# Reading the interface between a helical minibinder and YbeY

The starting design is a 64-residue minibinder with two helices. It lays the first across its target, the endoribonuclease YbeY from Caulobacter vibrioides, while the second reaches one edge of the site. Every structure and binding effect described here is predicted by computation rather than measured.

Target sequence: MTITVDIEIEDEAWTTAEADAEALVWRAAQAVLDAHEDIEGQGIVILLTDDDSVQALNRDFRKKDYATNVLSFPSPPNPEGQIGDIALAYGVCAREAAEQGKPLAHHLQHLVAHGVLHLLGYDHERDDEAEAMEALEREILAGLDVPDPYASDEEGR

Starting design: MNRKTGLALFILQLRRLFYQFQFDAEKAIEEGNEEKFIRTTIDFLELYIKIVREYIEKLRRLLQ

The predicted pose of the binder on its target:
Amino acid sequence: MTITVDIEIEDEAWTTAEADAEALVWRAAQAVLDAHEDIEGQGIVILLTDDDSVQALNRDFRKKDYATNVLSFPSPPNPEGQIGDIALAYGVCAREAAEQGKPLAHHLQHLVAHGVLHLLGYDHERDDEAEAMEALEREILAGLDVPDPYASDEEGR
Amino acid sequence: MNRKTGLALFILQLRRLFYQFQFDAEKAIEEGNEEKFIRTTIDFLELYIKIVREYIEKLRRLLQ
């Protein structure tokens, strides 16, 4: 059974910056899904939007009144098989990519992979959970020819 | 068209709202906690009204 990745773009800054943003997002999400067996569910929704929209979501559902780069909302069991929703804020993401000296396309695919892993139940609250999640992220991103986003974490320390 | 109306965001907001309410309400019922159920339901209704009112205002601004 194929899991549907429904991508909605509601801030045209995304496509102005990355003409193939939808394909970039789809490939990153699909790579995560392909790395897993026996996923229960029918689909996920990924919304590429602006900072104000993400701020509203963060405020209303997380009690944090600021925009962040990505929000992931895992869904409880439901008749539609909806696995969850992901929302990305253009302004925050673009600024982070520029500050880190990386292409927005790479940052976008990293954040999508990160968000989908959260929908599948991965967590980084504890150090061992974070290390396992980051290792899987690096493996998936390597398959997309995206450089290791955690190289600057000085893993050898 | 749909990009300017924010329909995908609105649908996402409603999905998060209803799924969270279903989860919280079912947990309160399972625990037999009537006060938690009532407060959860009021919080849900207040957020629902807020989201709907904000969307109506967004649509009205697009008509201007």
């Amino acid at each position: 059974m194929t899991i549907t990745v429904d991508i909605e773009i509601e801030d045209e800054a995304w496509t102005t910056a990355e003409a193939d943003a939808e394909a970039l997002v789809w490939r990153a999400a699909q790579a995560v899904l392909d790395a897993h067996e026996d996923i229960e569910g029918q689909g996920i929704v990924i919304l590429l939007t602006d900072d104000d929209s993400v701020q509203a979501l963060n405020r209303d559902f997380r009690k944090k009144d600021y925009a962040t780069n990505v929000l992931s909302f895992p869904s409880p069991p439901n008749p539609e098989g909806q696995i969850g929703d992901i929302a990305l804020a253009y302004g925050v993401c673009a600024r982070e990519a520029a500050e880190q000296g990386k292409p927005l396309a790479h940052h976008l695919q990293h954040l999508v992979a990160h968000g989908v892993l959260h929908l599948l139940g991965y967590d980084h609250e504890r150090d061992d959970e974070a290390e396992a999640m980051e290792a899987l992220e690096r493996e998936i991103l390597a398959g997309l020819d995206v450089p290791d986003p955690y190289a600057s974490d000085e893993e050898g320390r | 068209m749909n990009r300017k109306t924010g329909l995908a965001l609105f649908i996402l907001q409603l999905r998060r709202l209803f799924y969270q309410f279903q989860f919280d309400a079912e947990k309160a019922i399972e625990e037999g906690n009537e006060e938690k159920f009532i407060r959860t339901t009021i919080d849900f209704l207040e957020l629902y009204i807020k989201i709907v009112r904000e969307y109506i205002e967004k649509l009205r601004r697009l008509l201007q």

Near the binder's N-terminus, the backbone of Leu7, Ala8 and Leu9 hydrogen-bonds to target Glu10. Binder Leu9 and Leu12 rest on a hydrophobic patch formed by target Leu47 and Leu57. Further along, binder Arg15 and Arg16 form salt bridges with target Asp85, and binder Tyr19 lies against the target loop around Pro76. The second helix meets target Arg59, Asp60 and Phe61.

Each step applies mutations to the incumbent, the best binder so far, and is compared with it.

## The flanks and center of the site

Step 1. What happens when Gly6Tyr + Leu17Tyr adds two aromatic rings to the binder?

Result: Predicted affinity decreases, and the starting design stays. Binder Tyr6 hydrogen-bonds to target Asp50, while Tyr17 keeps the leucine's contact with target Phe61 and bonds to target Asp60. The binder's N-terminal loop also changes partners: Lys4 gains polar contacts, but Arg3 lets go of target Ile9 and Glu10. New hydrogen bonds evidently do not guarantee a better prediction.

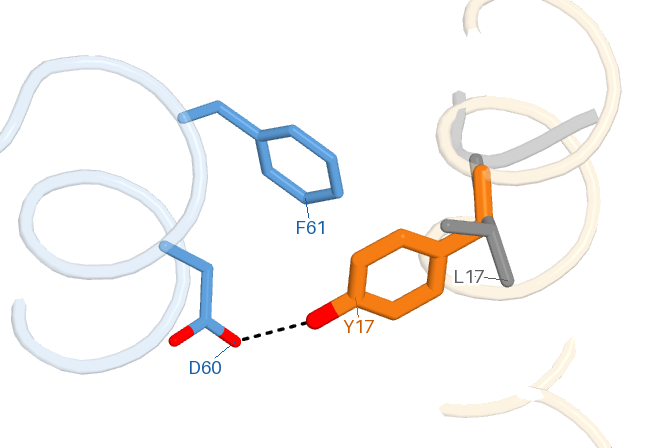
Leu17Tyr beside target Asp60 and Phe61, with the old side chain gray, the new one orange and target residues blue. Dashes in these pictures mark polar contacts in a single prediction; only those that persist from model to model count as bonds in the text.

Step 2. How does the binder respond to the shorter side chains of Arg15Asn + Ile51Ala?

Result: It underperforms severely in silico and is set aside. Binder Arg15 had paired with target Asp85 and leaned on target Gln82, whereas Ile51 only grazed the target. The variant cannot be placed reliably, so the missing salt bridge is a plausible cause but an unproven one.

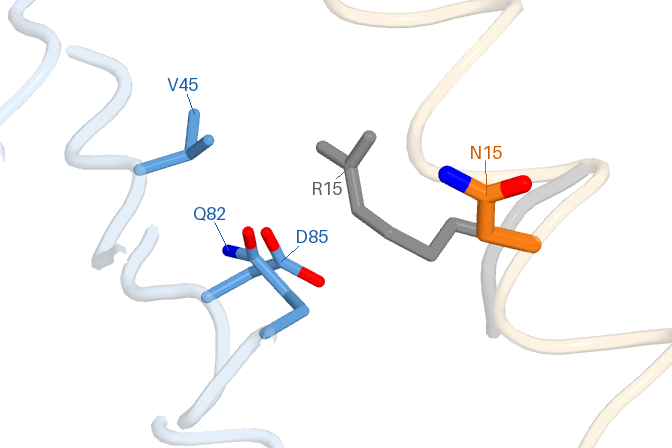
Arg15Asn with target Val45, Gln82 and Asp85.

Step 3. Does it matter if Arg3Asn + Lys50Gln removes two positive charges?

Result: Predicted affinity is about the same, and the incumbent remains. Binder Asn3 loses the arginine's hydrogen bond to the backbone of target Ile9. At binder position 50, a salt bridge to target Asp60 becomes a hydrogen bond, while a like charge near target Arg59 disappears and binder Glu54 pairs with that arginine. These gains and losses may cancel.

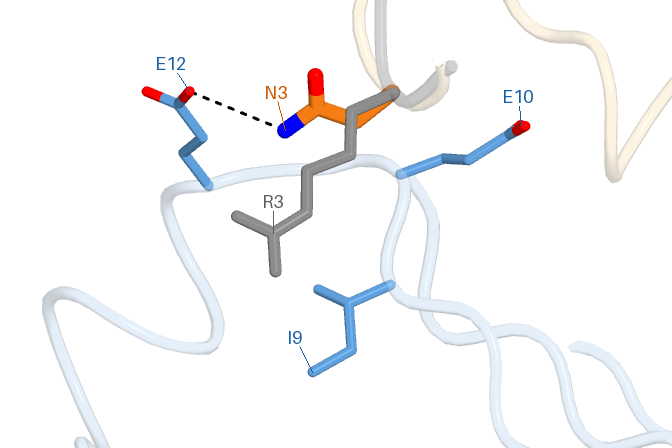
Arg3Asn near target Ile9, Glu10 and Glu12.

Step 4. What follows from Leu12Met + Tyr19Leu, both on the first helix's contact face?

Result: The pair is computed to be favorable and enters the incumbent. Like the leucine before it, binder Met12 contacts target Leu47, Leu57 and Asp85. Binder Leu19 covers less of the target loop and gives up a hydrogen bond to target Asn78, while binder Gln13 gains one to target Asp60. Flexible methionine may let the helix settle more comfortably, though neither mutation can be credited alone.

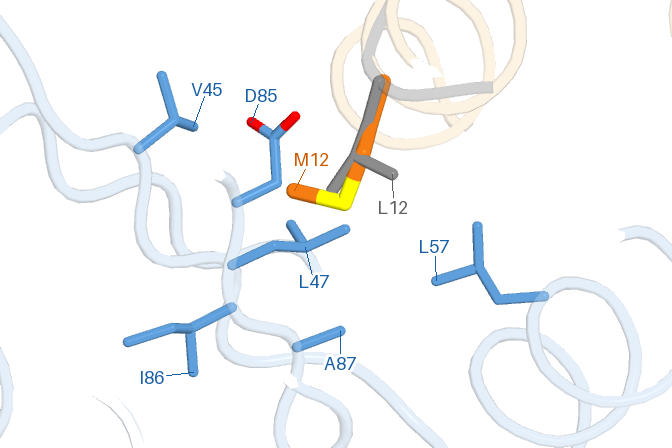
Leu12Met among target Val45, Leu47, Leu57 and Asp85.

Step 5. With Met12 and Leu19 in place, what does Arg16Ile + Gln20Asn do?

Result: Predicted affinity increases, and both mutations are carried forward. Binder Ile16 still lies against target Phe61, Phe73 and Asp85, without the arginine's salt bridge or its hydrogen bonds to target Pro74 and Ser75. Binder Asn20 brushes target Pro76, where glutamine had no lasting contact. Binder Leu19 and Phe23 gain contact with target Gln82 and Pro77, respectively, although Met12 leaves target Leu57. The target's aromatic rings may suit a compact hydrocarbon better than a charged group, which is costly to remove from water.

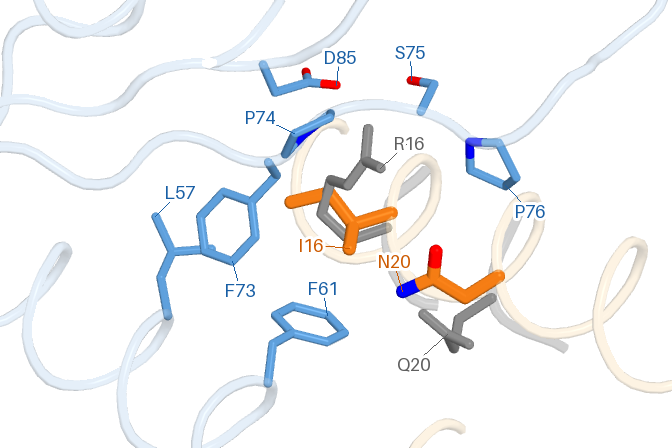
Arg16Ile + Gln20Asn with target Phe61, Phe73, Pro76 and Asp85.

## The first helix along the target's strands

Step 6. Is there room for Leu7Phe + Ala8Tyr at the start of the helix?

Result: The pair is computed to be roughly neutral and is not kept. Both positions still hydrogen-bond to target Glu10 through their backbone, which may explain the tolerance for different side chains. Binder Tyr8 touches target Glu8 and Glu10 as alanine did, while binder Leu9 loses contact with target Leu47.

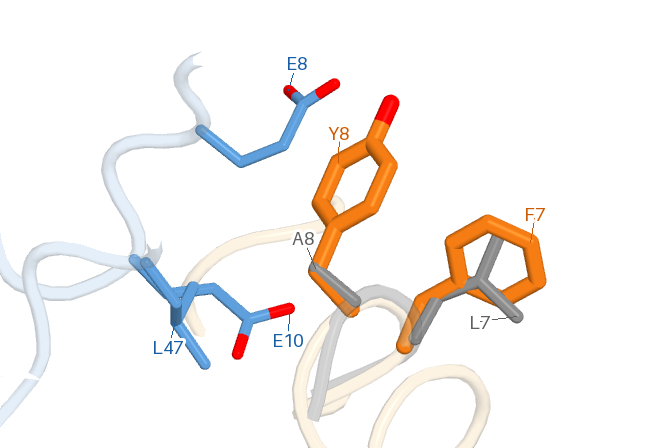
Leu7Phe + Ala8Tyr near target Glu8, Glu10 and Leu47.

Step 7. What about rings further along the helix, with Met12Tyr + Leu17Phe?

Result: Predicted affinity decreases sharply, so the incumbent stands. Binder Met12 had nestled against target Leu47 and Asp85, and Leu17 against target Phe61. No dependable arrangement emerges for the variant. Rigid rings could crowd this face, but the step cannot show which mutation is responsible.

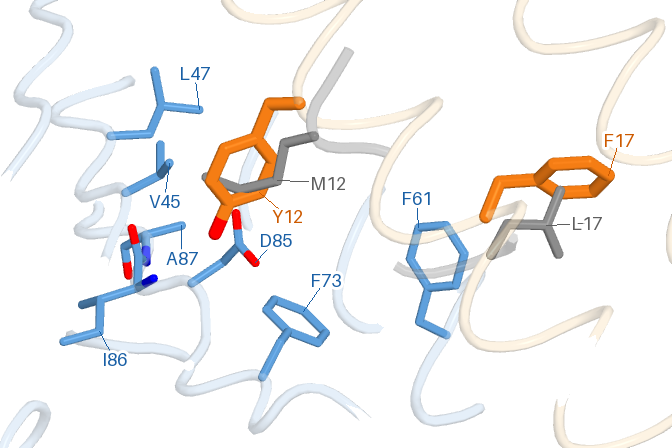
Met12Tyr + Leu17Phe with target Leu47, Phe61, Phe73 and Asp85.

Step 8. How does Ala8Tyr + Lys58Arg, with a mutation in each helix, compare?

Result: It roughly matches the incumbent in silico and is not adopted. Binder Tyr8 preserves the alanine's contacts, and Arg58 only skims target Ser53, where lysine had no stable partner. Binder Met12 regains target Leu57 as Leu9 loses target Leu47, possibly an even trade.

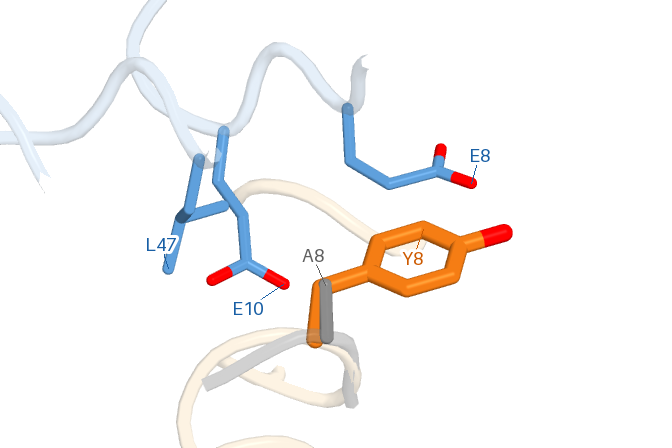
Ala8Tyr beside target Glu8, Glu10 and Leu47.

Step 9. What comes of combining Met12Tyr + Arg15Asn, about a helical turn apart?

Result: The combination is computed to be strongly unfavorable and is dropped. In the incumbent, both residues meet target Asp85, and binder Arg15 also lies along target Val45 and Gln82. The variant has no trustworthy placement to inspect, echoing the earlier steps that contained either mutation.

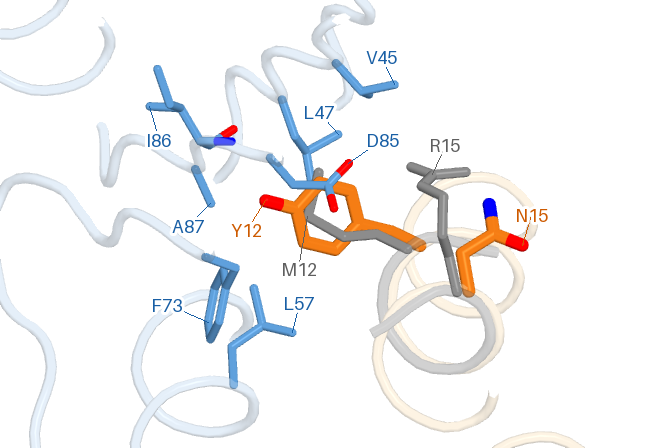
Met12Tyr + Arg15Asn among target Val45, Leu47, Phe73 and Asp85.

Step 10. How does Met12Tyr + Asn20Leu fare?

Result: This variant underperforms by a wide margin in silico, leaving the incumbent in place. Binder Tyr12 keeps the methionine's partners, adds target Val45, Leu57 and Phe73, and hydrogen-bonds to the backbone of target Ile86. Binder Leu20 settles against target Phe61 and Pro76. However, binder Leu7 and Ala8 lose their backbone bonds to target Glu10, and Leu9 leaves target Leu47. The ring may gain local contacts by levering the start of the helix out of position, which would fit the large predicted loss in every Tyr12 variant.

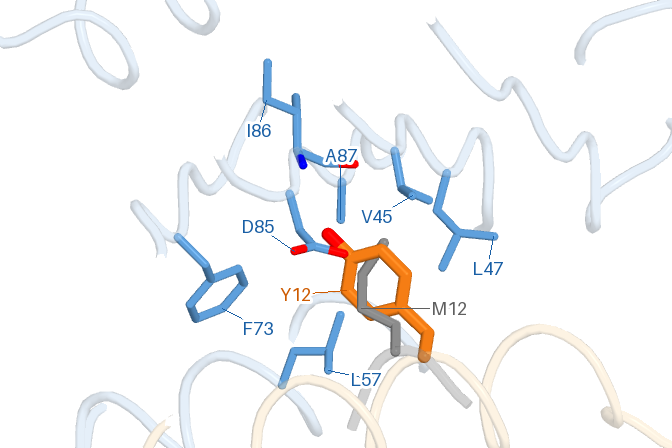
Met12Tyr surrounded by target Val45, Leu47, Leu57, Phe73, Asp85 and Ile86.

## The proline-rich loop and the acidic patches

Step 11. What does Gln22Phe + Phe23Tyr change beside the target's prolines?

Result: Predicted affinity hardly moves, and neither mutation is retained. Binder Tyr23 rests on target Pro76 and Pro77 just as phenylalanine did, suggesting that the hydroxyl adds little. Binder Phe22 finds no lasting partner, where glutamine had lightly touched target Pro79.

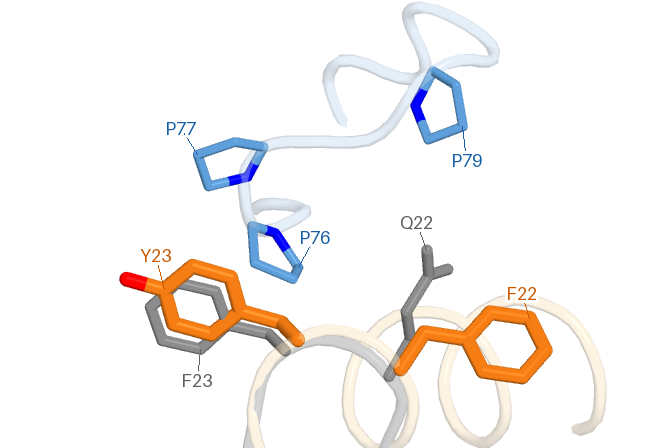
Gln22Phe + Phe23Tyr by target Pro76, Pro77 and Pro79.

Step 12. What if Ala8Tyr + Phe23Tyr puts a tyrosine at each end of the contact face?

Result: The computed effect is about neutral, so the incumbent continues. Both tyrosines keep the contacts of the residues they replace, and binder Leu9 again loses target Leu47. Neither hydroxyl finds a hydrogen bond to the target, which may be why nothing is gained.

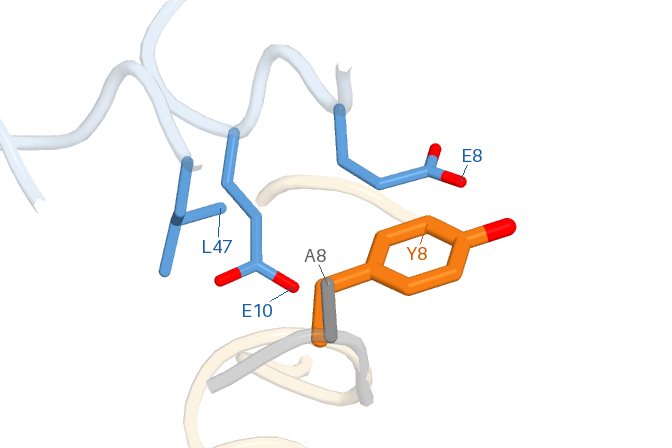
Ala8Tyr with target Glu8, Glu10 and Leu47.

Step 13. Does Arg3Lys + Ala8Tyr shift the balance at the N-terminus?

Result: The variant is about level in silico and is passed over. Binder Lys3 still touches target Glu10, but lacks the arginine's bond to target Ile9 and its contact with target Glu12. Binder Tyr8 behaves as before, with the same hydrophobic trade as in step 8. The arginine's extra contacts appear dispensable.

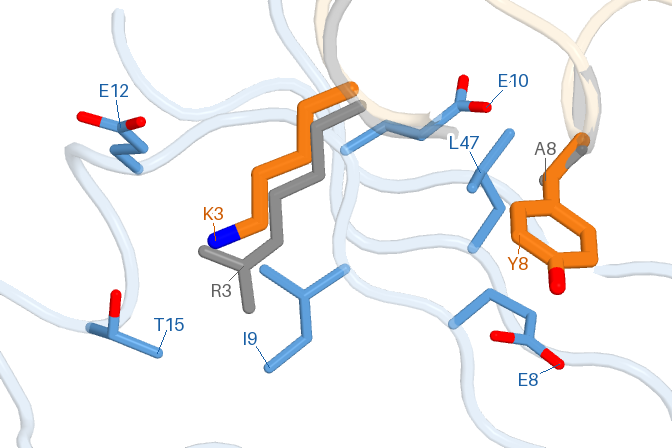
Arg3Lys + Ala8Tyr near target Glu8, Ile9, Glu10 and Glu12.

Step 14. What is the effect of Ala8Tyr + Ile11Lys, which adds a positive charge?

Result: Predicted affinity is essentially unchanged, and the incumbent holds. Binder Lys11 forms a salt bridge with target Glu8, where isoleucine made no consistent contact, and Tyr8 repeats its familiar pattern. Water competes for charges at an interface's edge, which may leave this bridge with little net value.

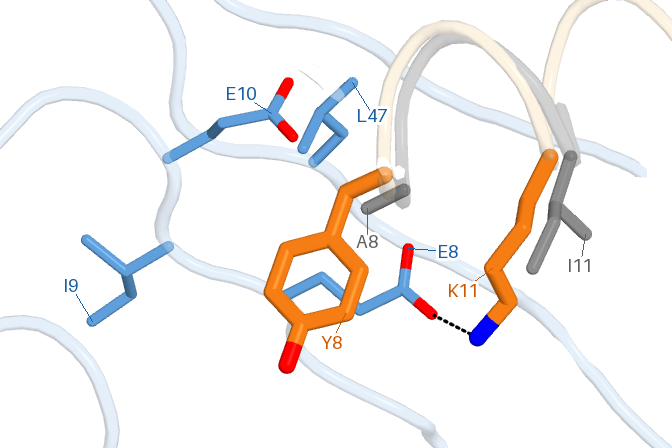
Ala8Tyr + Ile11Lys beside target Glu8, Ile9, Glu10 and Leu47.

Step 15. Where does Ala8Tyr + Arg15Tyr leave the design?

Result: Predicted affinity decreases steeply, and the pair is discarded. The variant cannot be positioned with any certainty. Since Ala8Tyr is tolerated in all its other pairings, suspicion falls on binder position 15, where tyrosine, like asparagine, cannot replace the arginine's salt bridge to target Asp85.

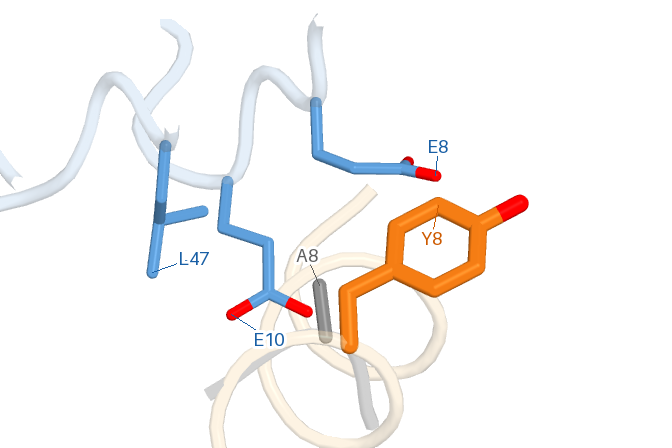
Ala8Tyr near target Glu8, Glu10 and Leu47, with the variant laid onto the incumbent's pose.

Step 16. How does Arg3Gln + Leu19Tyr, which restores a starting tyrosine, perform?

Result: It performs about as well as the incumbent in silico and does not replace it. Binder Tyr19 keeps the leucine's contacts with target Asn78 and Gln82 and adds a hydrogen bond to target Glu80. Of the arginine's partners, binder Gln3 retains only target Glu10. The target loop seems to accept either leucine or tyrosine.

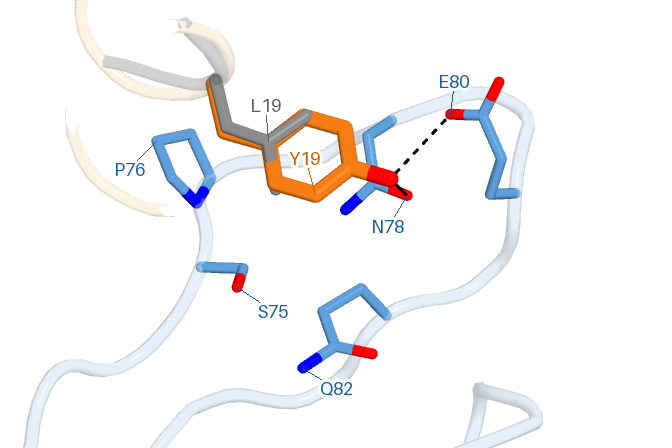
Leu19Tyr against target Pro76, Asn78, Glu80 and Gln82.

Step 17. What do the conservative mutations Arg3Lys + Leu7Met bring?

Result: They are computed to make little difference and are not taken up. Binder Lys3 again keeps only its contact with target Glu10. Binder Met7 makes the same backbone hydrogen bond to that glutamate as leucine, consistent with the main chain doing the work at this position.

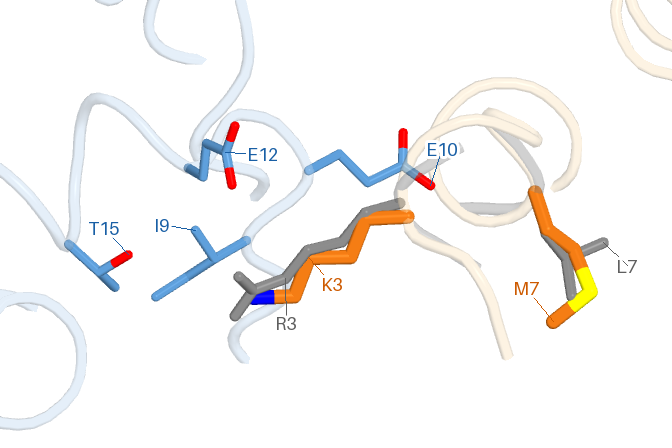
Arg3Lys + Leu7Met near target Ile9, Glu10, Glu12 and Thr15.

## The whole interface

The best design overall comes from step 5. It carries Leu12Met + Arg16Ile + Tyr19Leu + Gln20Asn and outperforms the starting design in silico, with a confidently predicted interface.

Final design: MNRKTGLALFIMQLRILFLNFQFDAEKAIEEGNEEKFIRTTIDFLELYIKIVREYIEKLRRLLQ

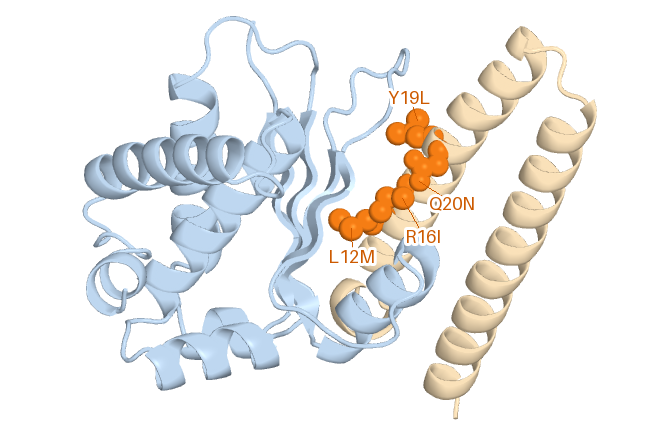
The final complex, with the target pale blue, the binder pale orange and the side chains that differ from the start as orange spheres.

Against YbeY, the predictions favor a helix whose first turn offers the backbone of positions 7 to 9 to target Glu10. Binder Leu9 and a flexible, nonaromatic side chain at position 12, here methionine, cover the patch around target Leu47. Arginine at binder position 15 pairs with target Asp85. Aliphatic residues at binder positions 16 and 17 meet target Phe61, with Ile16 also reaching target Phe73, while leucine or tyrosine at 19 and an aromatic ring at 23 line the proline-rich loop. Because the mutations come in pairs, these individual preferences are inferences.

The predictions argue most strongly against tyrosine at binder position 12 and against replacing Arg15, and they also disfavor tyrosines at 6 and 17 together. Binder positions 3, 7, 8, 11, 22, 50 and 58 tolerate the substitutions tried, but extra bulk or a new salt bridge there brings no clear computed gain. What the predictions favor is a well-fitted hydrophobic center that preserves the polar anchors to target Glu10 and Asp85.